The binder covers a surface of a GIY-YIG domain-containing protein from a viral metagenome. This target surface includes an arginine-rich helix, a second helix with exposed nonpolar side chains, a short strand and several loops.

Target sequence: MVCSKCKQPGHNVTSCNMVSPMTEPTYVPPEKKENTYYCYFLGQHNNWNGQTYNGYTTNLKRRLRQHNGEIKGGAWATTAKDNGSWSFIAVLTSSSWQSISRAMACEWNCRYPTRKKPRPKIYAGSEGRINSLSEIFTHIKDDVRLYIHPEFYDQSVNLNLPSHVTLCTNLDELSNK

The starting design, a 76-residue minibinder, meets it with two helices: MKSEKEKIKEILRKQIQIILRIEDELADIAQELDKIIEENPGDKELEETLTIQIDILLRIIRILFEIKLAKQELIS

In silico complex, binder last:
């Protein structure tokens, strides 16, 4: 068989390495530092069974201060309730997140562990959100470092985390960057 | 000849690629604003002003992400 385009034997035009008319360039994200993007979960340290939240950020310390009402500014005041102090219960990051869209895809899957709305009630509260990580990581295949609040570390060890997830215990150190 | 359906999918793929670039450009701006805040500790007015801008940028990025998800569903 001879390729009709390049006249070389051993392949056809559909497998030819020769450049054909170009399609639109595919976007390639710029190279980023390892810890640029974070996905996080919040619980209320005065009531772990209470309301939870998950989101994404480029700055953990600033974002936590916003949730706790320590930075004066618009919509953040409505999400930072005085009835409880927000604390990170888990944080995820990956050196493979070279685009914020990767972190947002992870954050979306954190919001919907089953990839369907609504989130099952068994995943409510801080304990429930930590339990949901097992299902989340059946969908997220990136090499992820998972940082867990000490209150939930024993629980997280029982989550049957896959090998691409590295469990870390220094959340306070990470969240003060 | 490409079918109308295939031309529509091609347009959607181009739109998704544009969105990916915009998301990252806005995220880079948000990180630069955070860096400015960190470089000027104690300037509360600067922090408040830039935090509002970062919040707006992150909200725009989330909207774009959701639009992208909808476009991806139309292609599948």
């Amino acid at each position: 068989m001879v390729c009709s385009k390049c006249k070389q034997p051993g392949h056809n035009v559909t497998s030819c390495n020769m450049v054909s008319p170009m399609t639109e360039p595919t976007y390639v994200p710029p190279e980023k530092k390892e810890n640029t993007y974070y996905c996080y979960f919040l619980g209320q340290h005065n009531n772990w069974n209470g309301q939870t939240y998950n989101g994404y950020t480029t700055n953990l310390k600033r974002r936590l201060r916003q949730h706790n009402g320590e930075i004066k500014g618009g919509a953040w005041a409505t999400t930072a309730k005085d009835n409880g102090s927000w604390s990170f219960i888990a944080v995820l990051t990956s050196s493979s997140w070279q685009s914020i869209s990767r972190a947002m895809a992870c954050e979306w899957n954190c919001r919907y562990p089953t990839r369907k709305k609504p989130r099952p009630k068994i995943y409510a509260g801080s304990e429930g959100r930590i339990n949901s990580l097992s299902e989340i990581f059946t969908h997220i295949k990136d090499d992820v470092r998972l940082y867990i609040h000490p209150e939930f570390y024993d629980q997280s060890v029982n989550l049957n985390l896959p090998s691409h997830v590295t469990l870390c215990t220094n959340l306070d150190e990470l969240s003060n960057k | 000849m490409k079918s109308e359906k295939e031309k529509i999918k091609e347009i959607l793929r181009k739109q998704i690629q544009i969105i990916l670039r915009i998301e990252d450009e806005l995220a880079d701006i948000a990180q630069e604003l955070d860096k400015i805040i960190e470089e000027n500790p104690g300037d509360k007015e600067l922090e408040e002003t830039l935090t509002i801008q970062i919040d707006i940028l992150l909200r725009i990025i989330r909207i774009l992400f959701e639009i992208k998800l909808a476009k991806q569903e139309l292609i599948s």

All structures and outcomes here are computed rather than measured, so real binding may differ. Each mutant is compared with its parent, the best design so far.

What happens with histidine in place of Asp34, proline in place of Glu47, aspartate in place of Thr51 and isoleucine in place of Arg62 in the binder?

Prediction: The mutant ranks far worse and cannot be placed reliably. The parent's Asp34, Glu47 and Arg62 form salt bridges with target Arg62, Arg65 and Glu107, respectively. Removing those charges probably hurts, and proline may distort binder helix 2.

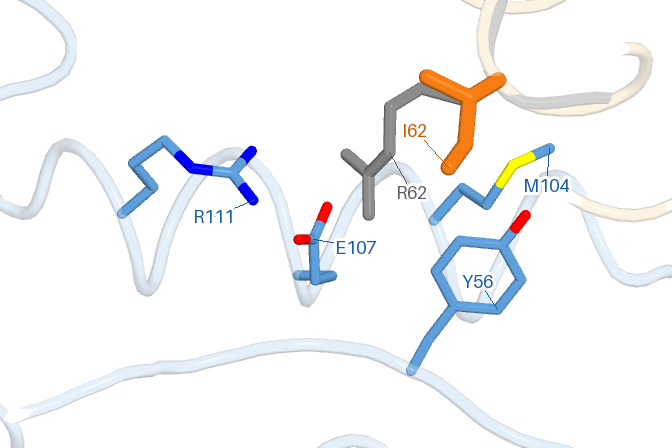
Isoleucine (orange) in place of binder Arg62 (gray), overlaid on the parent's pose, with target Tyr56, Glu107 and Arg111 (blue). Throughout, dashed lines are the polar contacts of just the one model drawn; the description keeps to bonds found in a majority of the models.

How does the binder fare with lysine in place of Leu20, glycine in place of Asp28 and lysine in place of Glu47?

Prediction: It scores far below the parent. Packing against target Tyr27 weakens, the salt bridge to target Lys32 disappears, and binder Lys47 puts a like charge beside target Arg65, probably turning attraction into repulsion.

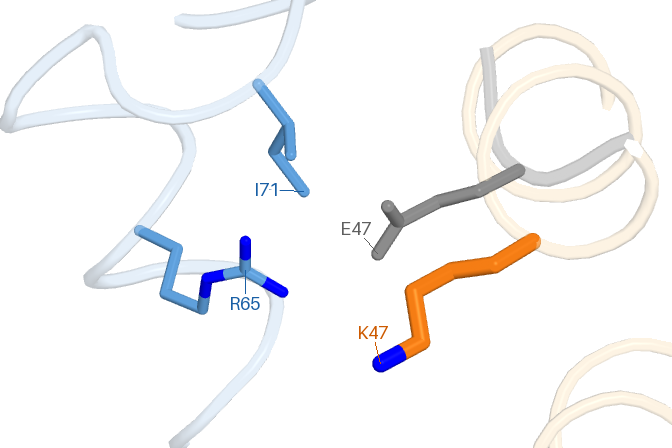
Lysine in place of binder Glu47, with target Arg65 and Ile71.

What if the binder has methionine in place of Arg21, leucine in place of Ala27, threonine in place of Asp34 and valine in place of Asp55?

Prediction: The calculation strongly disfavors this mutant and finds no dependable pose. Threonine cannot keep the salt bridge to target Arg62, and leucine may crowd target Ile100, where alanine fits.

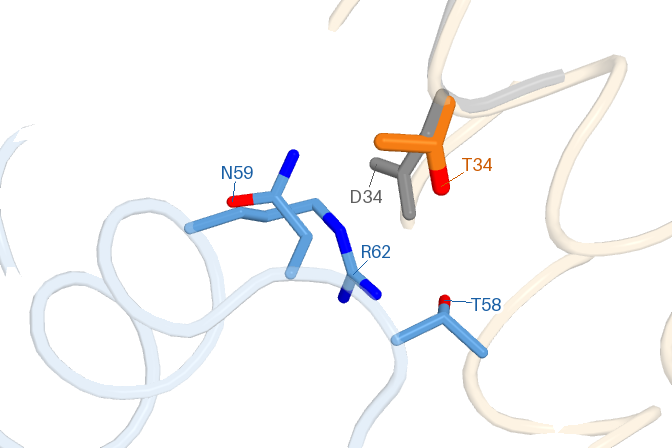
Threonine in place of binder Asp34, overlaid on the parent's pose, with target Thr58, Asn59 and Arg62.

What follows from glutamine in place of binder Arg21, phenylalanine in place of Glu47 and glutamine in place of Glu48?

Prediction: The mutant is predicted to bind worse. Binder Gln21 still meets target Tyr27, but Gln48 only grazes target Lys72. The phenylalanine rests against target Arg62, Arg65 and Ile71, which may not repay the lost salt bridge.

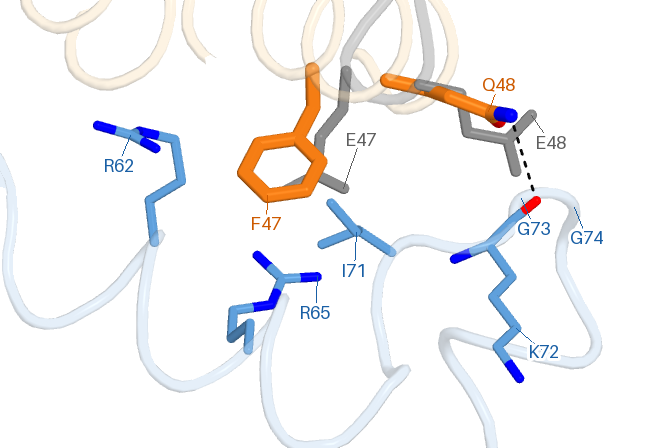
Phenylalanine and glutamine in place of binder Glu47 and Glu48, with target Arg65, Ile71 and Lys72.

How does a binder rank with methionine in place of Arg21, glutamate in place of Asp34 and aspartate in place of Glu38?

Prediction: The mutations are predicted to be neutral, and the parent stays. Methionine keeps the contact with target Tyr27, and both new acids pair with target Arg62. Side-chain length seems adjustable here when the charge is kept.

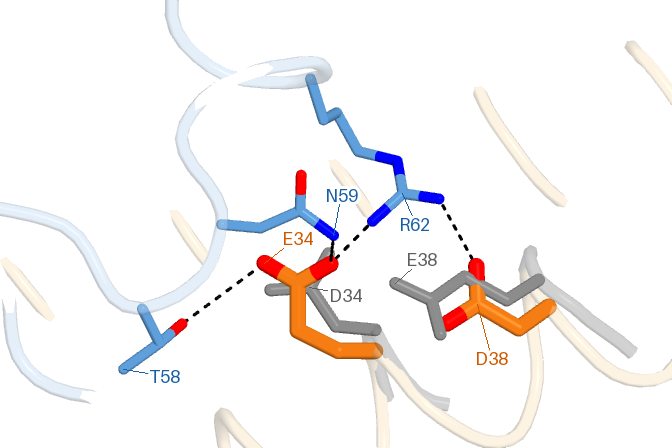
Glutamate and aspartate in place of binder Asp34 and Glu38, with target Thr58, Asn59 and Arg62.

What about valine in place of binder Gln17, glutamate in place of Gln72 and lysine in place of Glu73?

Prediction: This mutant ranks better and becomes the parent. On helix 1, valine trades a hydrogen bond to the backbone of target Tyr27 for packing against that residue. The other two positions make no lasting target contact, though their contribution cannot be separated from valine's.

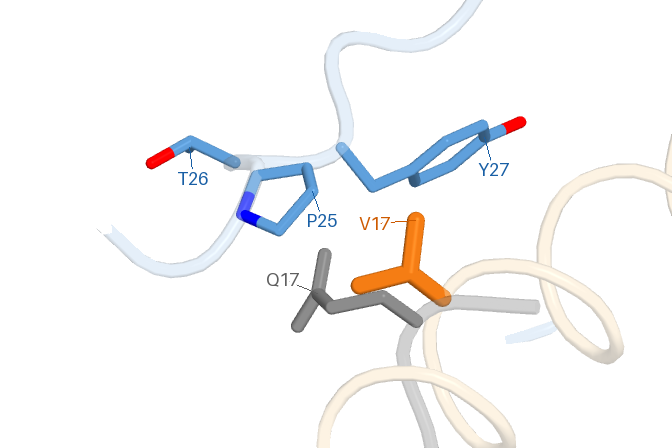
Valine in place of binder Gln17, with target Pro25, Thr26 and Tyr27.

What comes of aspartate in place of binder Glu48, methionine in place of Lys68 and glutamine in place of Ser76?

Prediction: The mutant scores below the parent. Target Ser101 loses its hydrogen bonds from binder Lys68 and Glu23, a possible cause. The aspartate only brushes target Ile71 and Lys72, and the glutamine finds no stable partner.

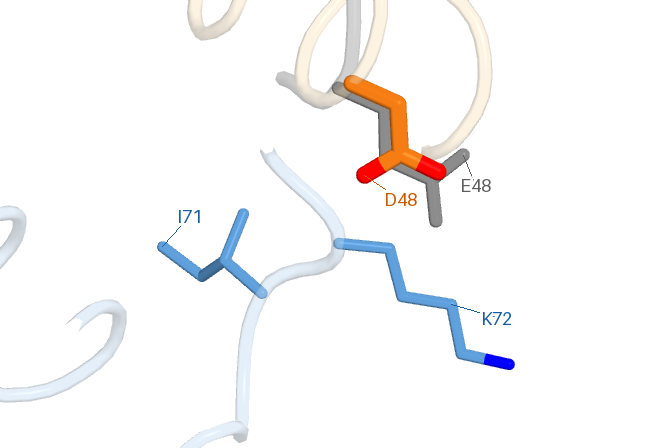
Aspartate in place of binder Glu48, with target Ile71 and Lys72.

How does the binder respond to methionine in place of Glu23, isoleucine in place of Gln31, glycine in place of Arg59 and lysine in place of Ala70?

Prediction: It is predicted to bind better, and all four mutations carry forward. Target Ser101 again loses hydrogen bonds, but methionine now packs against it and target Ile100. Isoleucine lies against target Tyr37 and Thr58, giving up glutamine's hydrogen bond to target Asn35. Added nonpolar contact plausibly helps, since neither the glycine nor the lysine steadily engages the target.

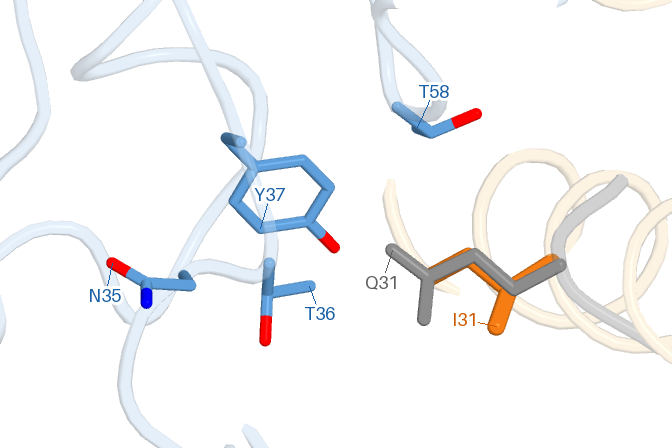
Isoleucine in place of binder Gln31, with target Asn35, Tyr37 and Thr58.

What is the effect of phenylalanine in place of both binder Val17 and Leu20, with tyrosine in place of Glu47?

Prediction: The set is predicted to be strongly deleterious. Binder positions 17, 20 and 24 all lose hold of target Tyr27, suggesting the rings fit poorly there. The new tyrosine offers target Arg65 a hydrogen bond instead of a salt bridge.

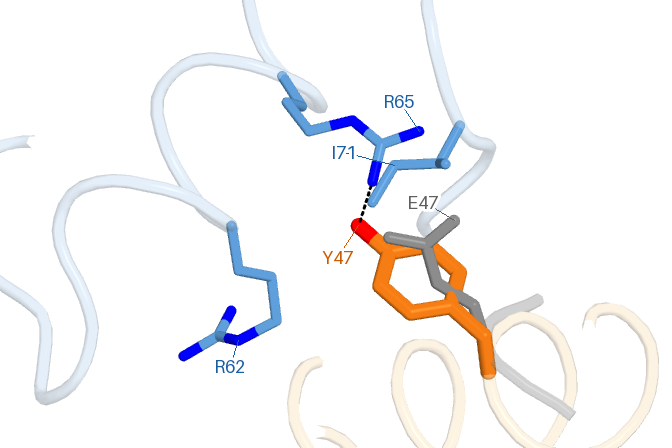
Tyrosine in place of binder Glu47, with target Arg62, Arg65 and Ile71.

Where does the binder stand with glutamine in place of Lys7, tyrosine in place of Ile37 and lysine in place of Leu58?

Prediction: It scores above the parent and replaces it. Binder position 37, previously without a stable contact, now packs against target Arg62 and hydrogen-bonds to target Arg65, a plausible gain. The lysine keeps leucine's packing on target Tyr56 and hydrogen-bonds to that residue's backbone, despite the like charge of target Arg63 nearby. Binder Gln7 stays outside the interface.

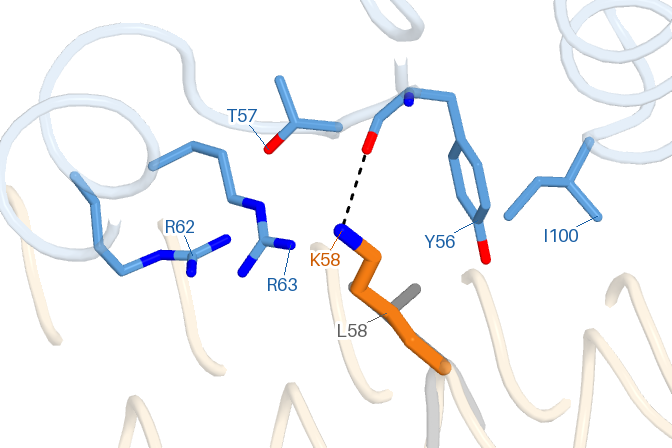
Lysine in place of binder Leu58, with target Tyr56, Thr57 and Arg63.

What if the binder takes methionine in place of Val17, phenylalanine in place of Tyr37, proline in place of Glu38 and tyrosine in place of Glu48?

Prediction: It ranks far worse, and its pose shifts. The new tyrosine meets target Lys72 and Gly73, but hydrogen bonds to target Arg65, Asn59 and Tyr27 are lost. The missing hydroxyl at position 37 and a proline in helix 1 may both contribute.

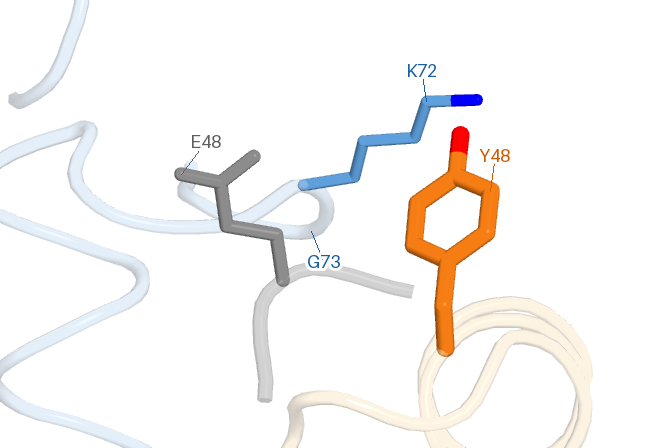
Tyrosine in place of binder Glu48, with target Lys72 and Gly73 and the parent overlaid on the new pose.

What results from leucine in place of binder Asp34, phenylalanine in place of Tyr37, glutamine in place of Lys58 and valine in place of Ile61?

Prediction: The mutant is predicted to bind far worse, and its placement is uncertain. Leucine and phenylalanine lack the polar groups that engage target Arg62 and Arg65, while the smaller valine may pack less well against target Ile100 and Met104.

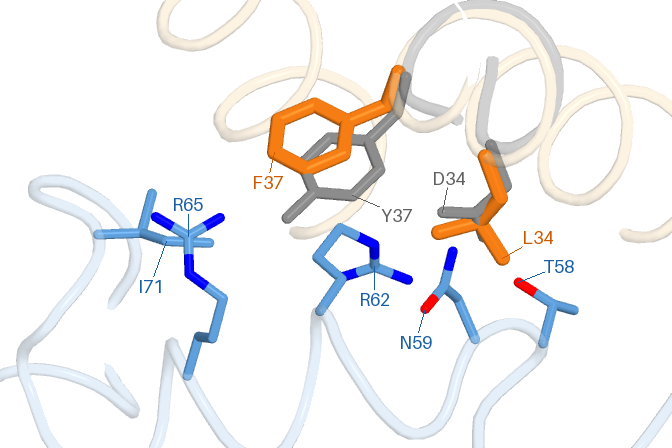
Leucine and phenylalanine in place of binder Asp34 and Tyr37, overlaid on the parent's pose, with target Asn59, Arg62 and Arg65.

How do arginine in place of Lys14, aspartate in place of Glu47 and threonine in place of Asp55 affect the binder?

Prediction: They are disfavored by the calculation. Arginine loosens the contact with target Glu24, and threonine drops the hydrogen bond to target Gln66. Aspartate keeps the charge but appears too short to reach target Arg65.

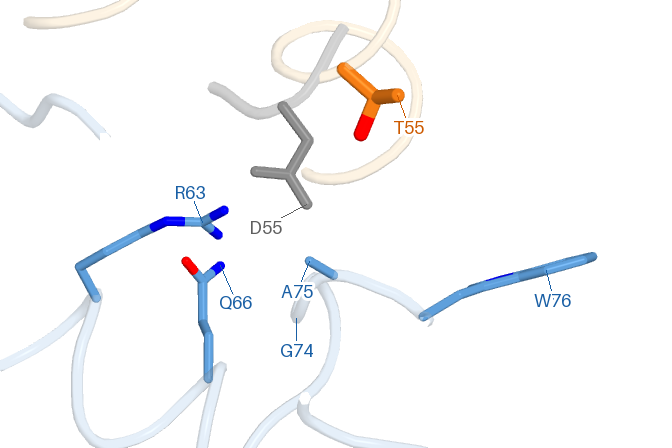
Threonine in place of binder Asp55, with target Arg63, Gln66 and Trp76.

What happens with asparagine in place of binder Asp24, leucine in place of Ala27 and glutamine in place of Glu47?

Prediction: The mutant scores far below the parent, without a trustworthy pose. The parent's Asp24 hydrogen-bonds to target Tyr27, Ser99 and the Ile100 backbone, a network asparagine may upset. Leucine may again be too bulky, and glutamine cannot form a salt bridge with target Arg65.

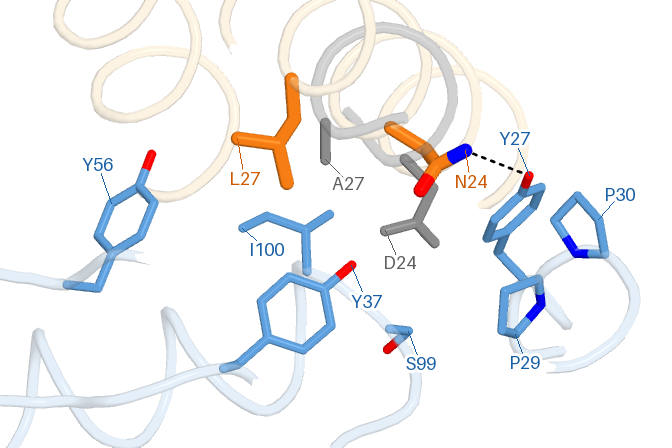
Asparagine and leucine in place of binder Asp24 and Ala27, with target Tyr27, Tyr37, Ser99 and Ile100.

How does the binder do with arginine in place of Glu38, lysine in place of Ile61 and valine in place of Leu69?

Prediction: It ranks far worse, and no convincing complex emerges. Arginine replaces a hydrogen-bond partner of target Asn59 near an already positive patch, while lysine would probably bury a charge against target Ile100 and Met104.

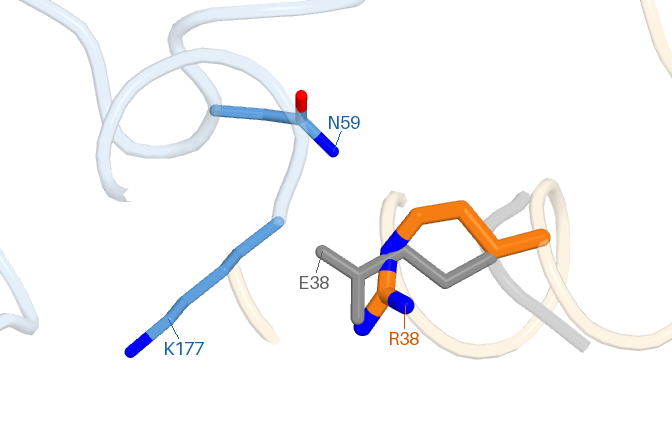
Arginine in place of binder Glu38, overlaid on the parent's pose, with target Asn59 and Lys177.

The best design overall is the mutant that introduces Gln7, Tyr37 and Lys58 into the binder, inheriting Val17, Met23, Ile31, Gly59, Lys70, Glu72 and Lys73. It ranks far better than the start, with a confidently predicted interface.

Final sequence: MKSEKEQIKEILRKQIVIILRIMDELADIAIELDKIYEENPGDKELEETLTIQIDILKGIIRILFEIKLKKEKLIS

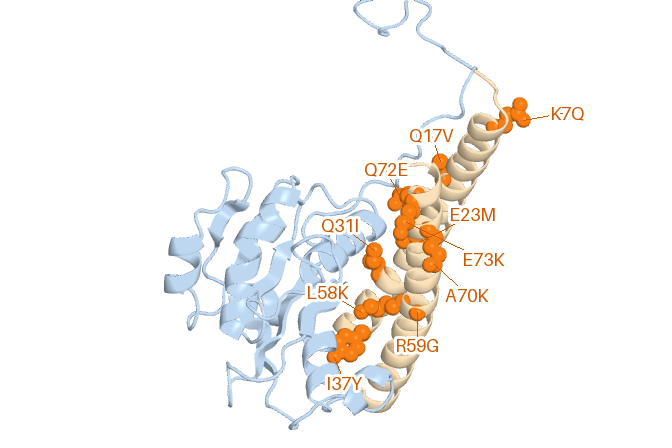
The final complex, with the target pale blue, the binder pale orange and side chains that differ from the start as orange spheres.

Because the mutations come in groups, preferences at single positions are inferences. Facing the target's arginine-rich helix, the predictions favor acids and hydrogen-bonding groups on the binder: aspartate or glutamate at 34 and 38, tyrosine at 37, glutamate at 47 and aspartate at 55. Around target Tyr27, they favor binder Leu20 and the hydrogen bonds of Asp24. Against target Tyr37, Ile100 and Met104, they favor nonpolar binder side chains of fitting size: Met23, a small Ala27, Ile31 and Ile61.

The predictions disfavor mutants that remove the binder's negative charge at 24, 34 or 47, shorten Glu47, add bulk at 20 or 27, put a charge at 61 or place proline in the interface helices.